Target, V-type ATP synthase subunit F from Candidatus Heimdallarchaeota archaeon LC_3: MRITAVADEQTCTWLKMSGIGQVHPINDPSEAGDILKQLAKDIDLAIVLITPEVAKANSRIVQANLAKKDVFPIMLELPIGETSSGLQDLISSALGIEFEL

Starting design, a 92-residue minibinder: HDDDEEKKRKKKKKEAAFQLLEVGENFTKNAARKREKIIEKIEEAEEEEEEEEDEEVKEEIETLLFNLFKLLEIAEVIEKAIKRRVVSLLSQ

Here is the predicted structure of the unmutated complex.
């Protein structure tokens, strides 16, 4: 079973770097409905990663997926935009690494 | 009768939790491979910088370090989210 994602282009780039093989970049979260509906029917998917913006704009589709009898695929919201700088700062402090502006 | 339906639902969720754990372990292994590749590139770039004080090589090292930390952040978030969903499936 596979992991995929629906997110903005920058987030999709970071997800690919982390090992996610298939991503679906979108420009506008409100336009993700068709791809989310398509992915919800894919029986080979375990997880569809979504950003908070995509989840907010498509809450009906996400809630319908959560309420279905089949467990998979799971639409999993990632707070990447909210926590990215905080974790980076923590790691930089712990490792003693300096970043130049 | 109704107990049989409940047992079937719990068994299905337990099986899904196992499948999700396996997906998470495979992701962790793949993310570790990606991290090692970035570390190798950083080491190569550092050797090159020692020979040349080139601003482009210095910028490359900074970009690679940023990518390494971003990958670490994203992998941790994904792994935690998967684990939380596994616990949720097992507690239903």
């Amino acid at each position: 079973m596979r992991i995929t994602a629906v997110a903005d282009e920058q987030t999709c780039t970071w997800l690919k770097m982390s090992g996610i093989g298939q991503v679906h970049p979108i420009n506008d979260p409100s336009e993700a409905g068709d791809i989310l509906k398509q992915l919800a029917k894919d029986i080979d998917l375990a997880i569809v990663l979504i950003t908070p913006e995509v989840a907010k704009a498509n809450s009906r589709i996400v809630q319908a997926n959560l309420a279905k009898k089949d467990v998979f695929p799971i639409m999993l919201e990632l707070p990447i935009g909210e926590t990215s700088s905080g974790l980076q700062d923590l790691i930089s402090s712990a490792l003693g690494i300096e970043f130049e502006l | 009768h109704d107990d049989d339906e409940e047992k079937k639902r719990k068994k299905k969720k337990k099986e899904a939790a196992f499948q999700l754990l396996e997906v998470g372990e495979n992701f962790t292994k793949n993310a570790a491979r990606k991290r090692e590749k970035i570390i190798e590139k950083i080491e190569e770039a550092e050797e090159e910088e020692e020979e040349e004080e080139d601003e482009e090589v210095k910028e490359e090292i900074e970009t690679l370090l940023f990518n390494l930390f971003k990958l670490l952040e994203i992998a941790e978030v994904i792994e935690k989210a998967i684990k939380r969903r596994v616990v949720s499936l097992l507690s239903q």

The site is largely hydrophobic. It combines the target's strand residues I3, I47, L49, I74 and L76, helical residues including W14, M17, S18, L87 and I91, and loop residues such as M1, G19, I20, V71 and F72. The binder covers it with two helices, the first contributing Q19, L20, V23 and F27, and the second a face running from F66 to L89. All structures and binding effects here are computed predictions, and none has been measured. Every substitution is made in the binder and judged against the working design, the best one so far.

The first round, Q19F, is expected to leave affinity about where it is. The phenylalanine lies against the target's M1 and F72, just as the glutamine does. An aromatic ring could suit these nonpolar neighbours, but it reaches no new partner.

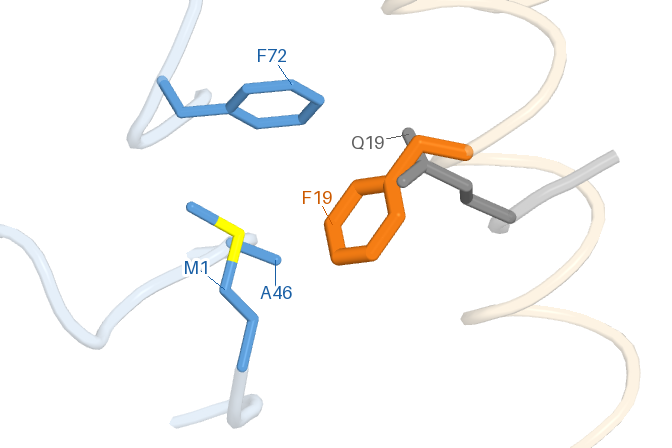
Q19F beside the target's M1, A46 and F72, with the old side chain gray, the new one orange and target residues blue. The close-ups each come from a single predicted structure, whose polar contacts are dashed; some don't hold up in repeat predictions, and the text doesn't count them.

E62Q likewise makes no appreciable difference to predicted affinity. Neither side chain keeps a lasting hold on the target in this comparison, so removing the charge has no evident interaction to alter.

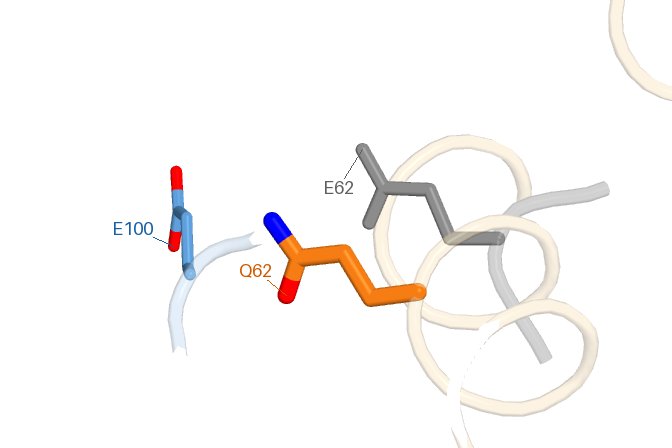
E62Q with the target's E100.

R85Q is expected to enhance affinity. Near the end of the second helix, the arginine rests against the target's I74, whereas the glutamine meets both I74 and L76. The binder's L20 meanwhile loses touch with the target's I74. A shorter, uncharged side chain is plausibly easier to accommodate on this hydrophobic strand. R85Q enters the working design.

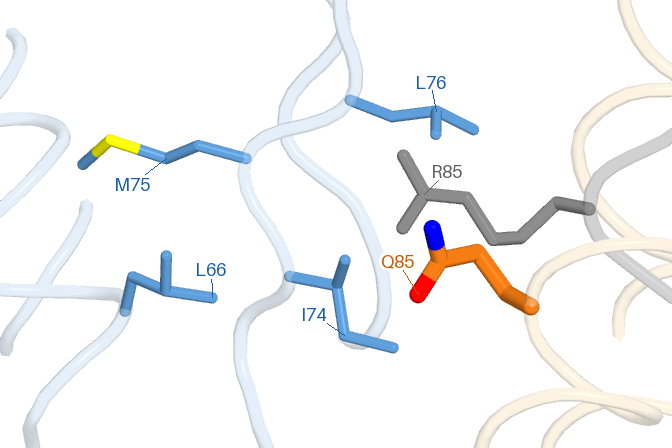
R85Q among the target's L66, I74, M75 and L76.

With K70M, predicted affinity holds about level. The lysine leans on the target's W14, and methionine keeps that contact while extending to L87 and I91. However, the binder's F66 and F69 both lose the target's L87, so the change may redistribute nonpolar contact more than add to it. The lysine stays.

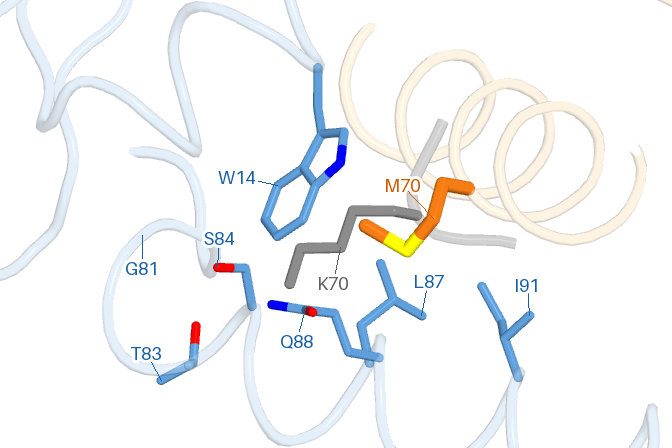
K70M near the target's W14, L87, Q88 and I91.

F69I is expected to reduce affinity. The phenylalanine, on the second helix, sits against the target's L87 and I91, and isoleucine maintains no contact with the target at all. Hydrophobicity alone seems insufficient here: the shorter, branched side chain probably lacks the ring's reach.

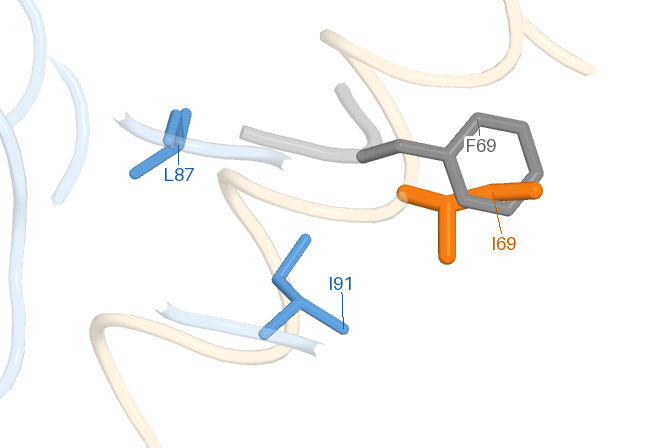
F69I opposite the target's L87 and I91.

The next round, E62V, has little effect on expected affinity. In the working design as now modelled, the glutamate hydrogen-bonds to the target's Q88 and S92 and touches L95. Valine exchanges these for nonpolar contacts with I97 and F99 near the target's C-terminus, with no clear net benefit.

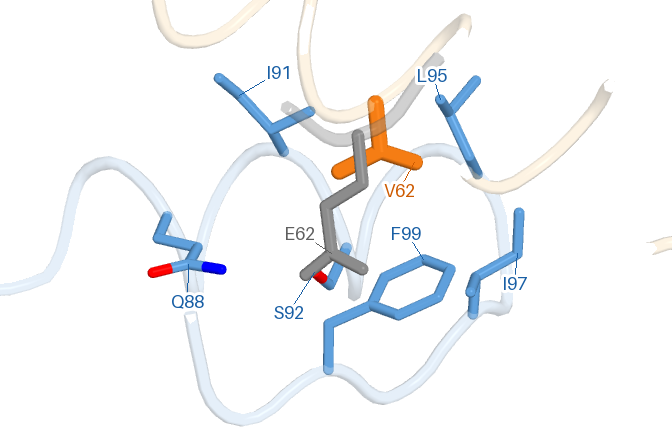
E62V with the target's Q88, S92, L95, I97 and F99.

Q19F, this time in the design carrying R85Q, is expected to reduce affinity sharply. Position 19 still meets the target's M1 and F72 with either side chain. Elsewhere, the binder's V23 loses the target's M1, F66 and F69 lose L87, and E73 gains T83. The local contacts do not explain so large a drop, and the contrast with the first round warns that a substitution tolerated in one background may not be in another.

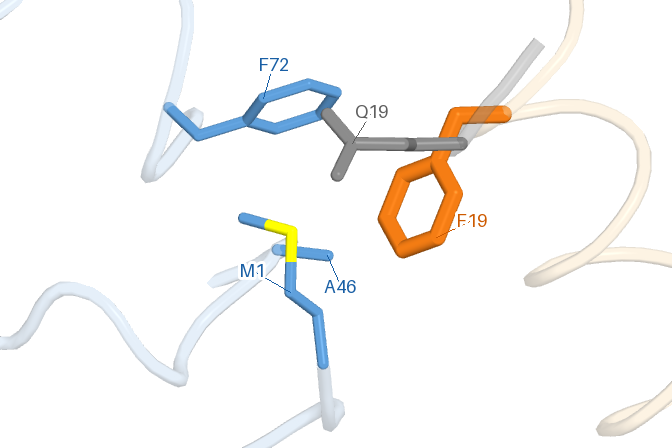
Q19F next to the target's M1, A46 and F72.

Predicted affinity is essentially unchanged by E62L. Leucine gives up the glutamate's hydrogen bonds to the target's Q88 and S92, along with its contact with L95, and finds no stable replacement. Together with the glutamine and valine results, this suggests that those bonds contribute little.

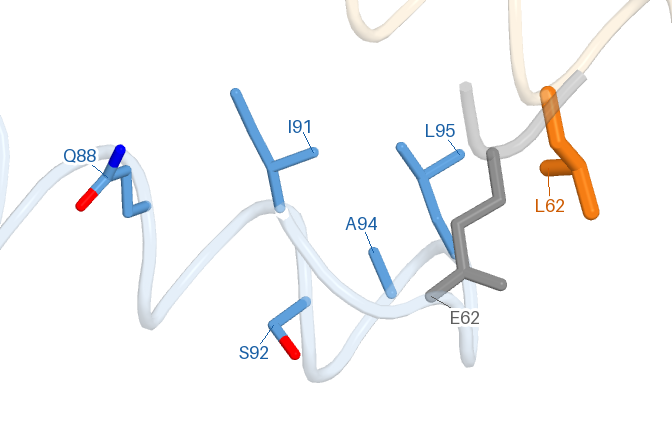
E62L near the target's Q88, I91, S92 and L95.

For K34E, the expectation is reduced affinity. The lysine, on the first helix, lies against the target's G19, while the glutamate meets M17 and S18 and the binder shifts position. The binder's N67, F69 and L71 lose the target's M17, L87 and S18 respectively, although other contacts form. This is the C-terminal end of a target helix, where exposed backbone carbonyls generally favor a positive charge, which may account for the preference for lysine.

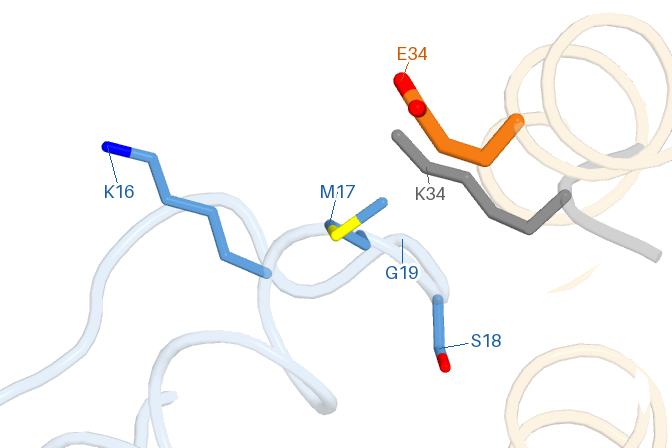
K34E beside the target's K16, M17, S18 and G19.

I74T should neither enhance nor reduce affinity appreciably, according to the prediction. The binder's isoleucine touches the target's W14 and I80; threonine keeps I80 and trades W14 for S18. A smaller, more polar side chain appears tolerable here, perhaps because it is still β-branched, but it is not carried forward.

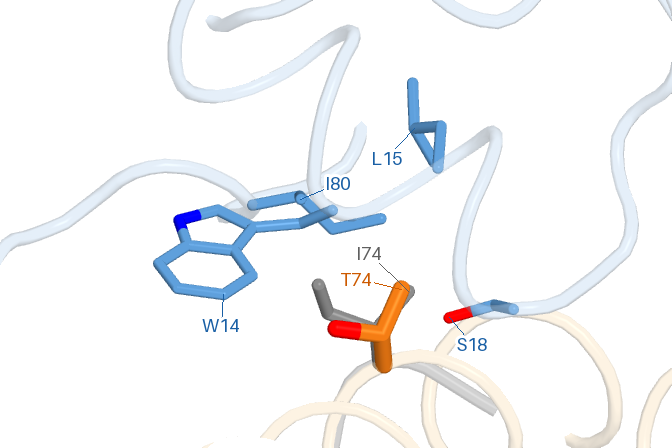
I74T among the target's W14, L15, S18 and I80.

Enhanced affinity is expected from L71A. The leucine, midway along the second helix, presses against the target's M17 and S18, and alanine retains only M17. Around it, the binder's N67 exchanges its contact with the target's M17 for a hydrogen bond to W14, F27 gains G19 and K34 gains S18, while F66 loses L87 and I91. Removing bulk may let the neighbouring residues settle more comfortably around this target helix. L71A joins R85Q in the working design.

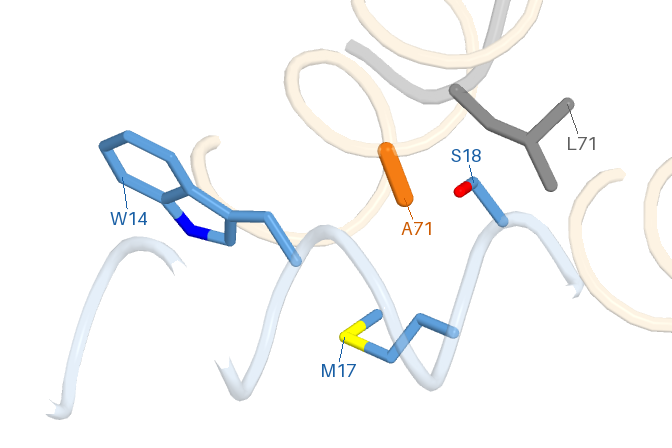
L71A facing the target's W14, M17 and S18.

Q19D leaves expected affinity much the same. The shorter, charged aspartate keeps the target's F72 but lets go of M1. That contact with M1 therefore looks dispensable, and neither replacement tried at this position offers an advantage over glutamine.

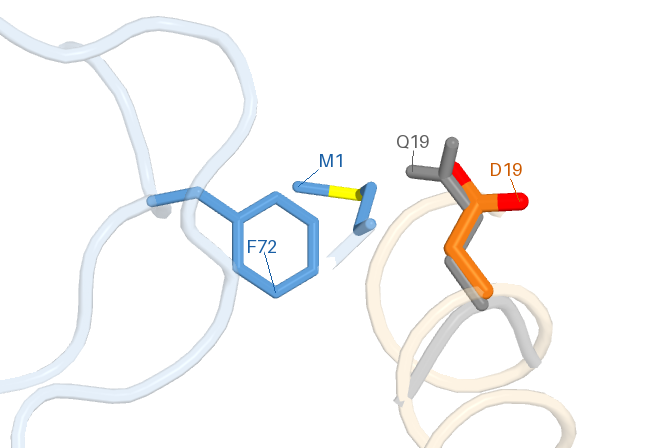
Q19D with the target's M1 and F72.

No real change in affinity is predicted for E59R. Neither residue engages the target consistently from this part of the second helix, which is probably why a charge reversal passes unnoticed.

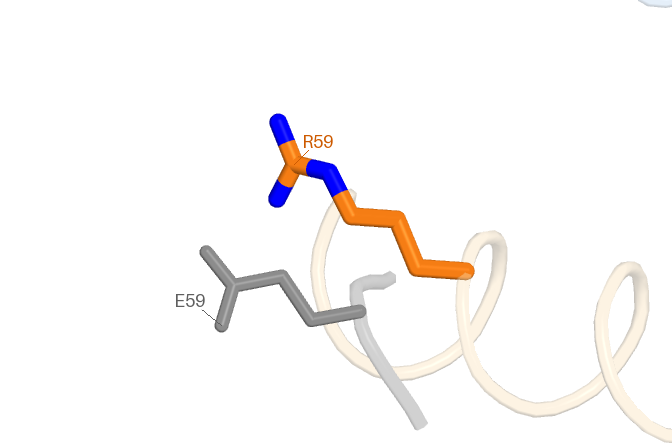
E59R, with no target residue close enough to be drawn.

R35I is expected to reduce affinity. Neither side chain makes lasting contact with the target, yet the binder's K34 loses the target's S18, A71 loses M17, and N67 gives up its hydrogen bond to W14 and returns to M17. This undoes part of the arrangement that accompanies L71A. The effect is presumably indirect, perhaps through the way the binder's helices sit together, and R35 is retained.

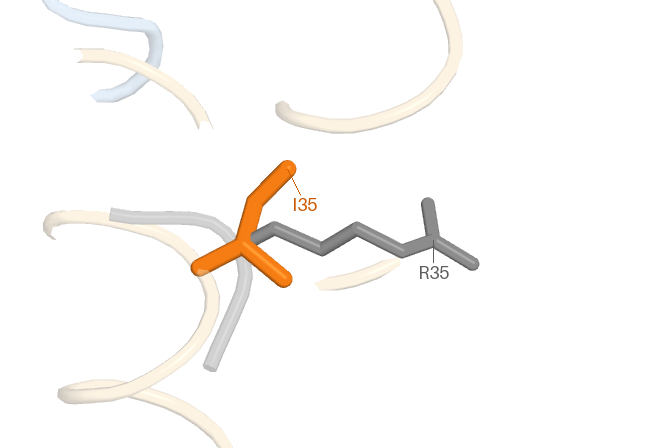
R35I, with no target residue near enough to show.

The round testing K12R yields about the same expected affinity. Lysine, early in the first helix, stays clear of the target, and arginine only grazes its K69. The binder's F69 picks up the target's I91, but this conservative change at the rim brings no evident gain.

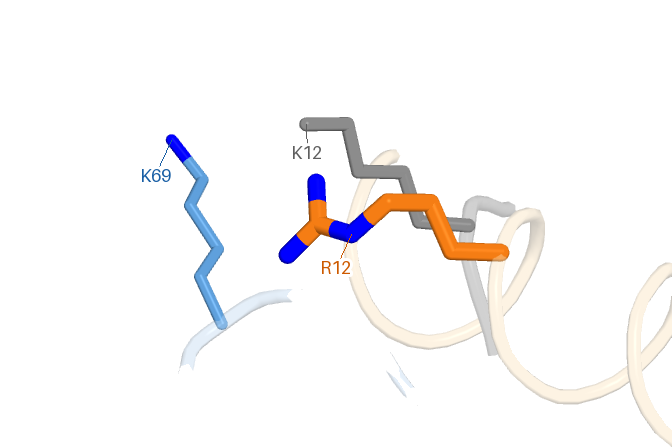
K12R near the target's K69.

A31S is also neutral for predicted affinity. Both small side chains just brush the target's S18, and the added hydroxyl makes no hydrogen bond across the interface.

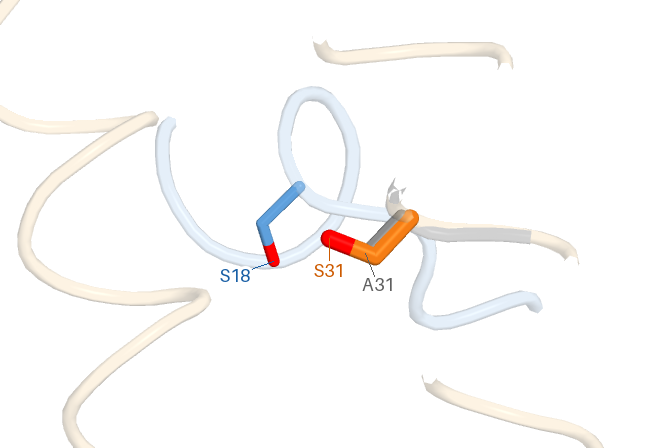
A31S beside the target's S18.

K70M, now alongside L71A, is expected to keep affinity roughly level. Where lysine touches only the target's W14, methionine also reaches L87, Q88 and I91, and the binder's F66 gains Q88 and I91. Even without the losses seen earlier, broader contact with this helix does not improve the prediction, so lysine remains.

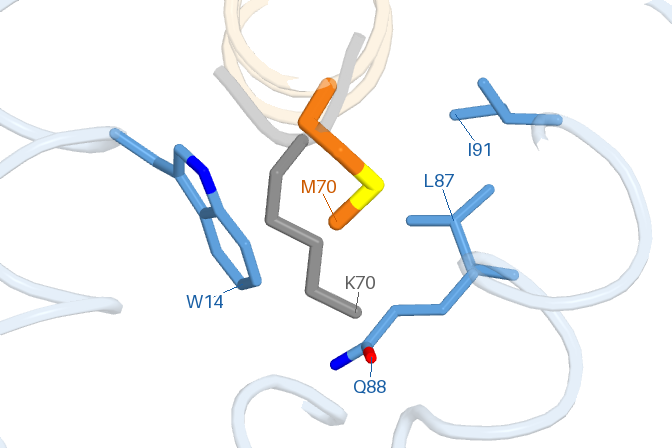
K70M with the target's W14, L87, Q88 and I91.

The best design overall carries R85Q and L71A. It is expected to enhance affinity greatly relative to the starting design, and its interface is predicted with confidence.

Final design: HDDDEEKKRKKKKKEAAFQLLEVGENFTKNAARKREKIIEKIEEAEEEEEEEEDEEVKEEIETLLFNLFKALEIAEVIEKAIKRQVVSLLSQ

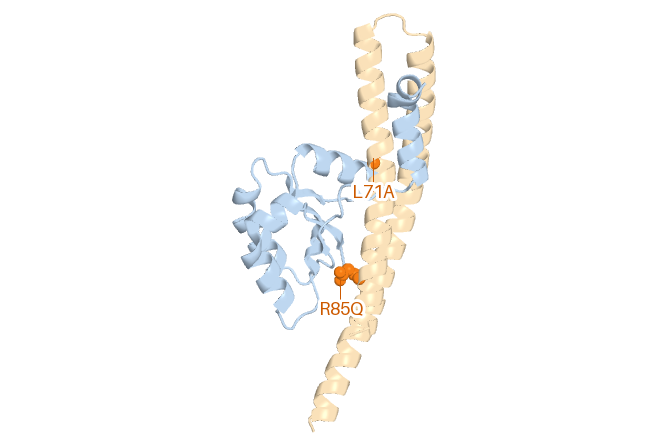
The final complex, with the target pale blue, the binder pale orange and the side chains that differ from the start as orange spheres.

The predictions favor a hydrophobic face supported by a few polar contacts. On the binder's first helix, A16, L20, V23 and F27 cover the target's V71, F72, I47, A46, I3 and I20. On the second, V77, I78, A81, I82 and L89 cover the target's P79, L78, L49, L76, I47 and V71. The binder's N30 hydrogen-bonds to the backbone of the target's G19, and N67 to W14, which is also flanked by the binder's F66, K70 and I74. Of these, only positions 70 and 74 are varied, so the rest are supported by the modelled structure alone.

The clearest predicted preferences in the binder are for a small side chain at 71, opposite the target's M17, and neutral glutamine over arginine at 85, against the target's L76. The predictions also favor keeping F69, although it lacks a steady contact in the final model, along with K34 and R35. They argue against a shorter branched residue at 69, an acid at 34, isoleucine at 35 and, with Q85 present, phenylalanine at 19. Binder positions 12, 31, 59, 62, 70 and 74 tolerate the changes tried, and extra hydrophobicity at 62 or 70 brings no predicted gain.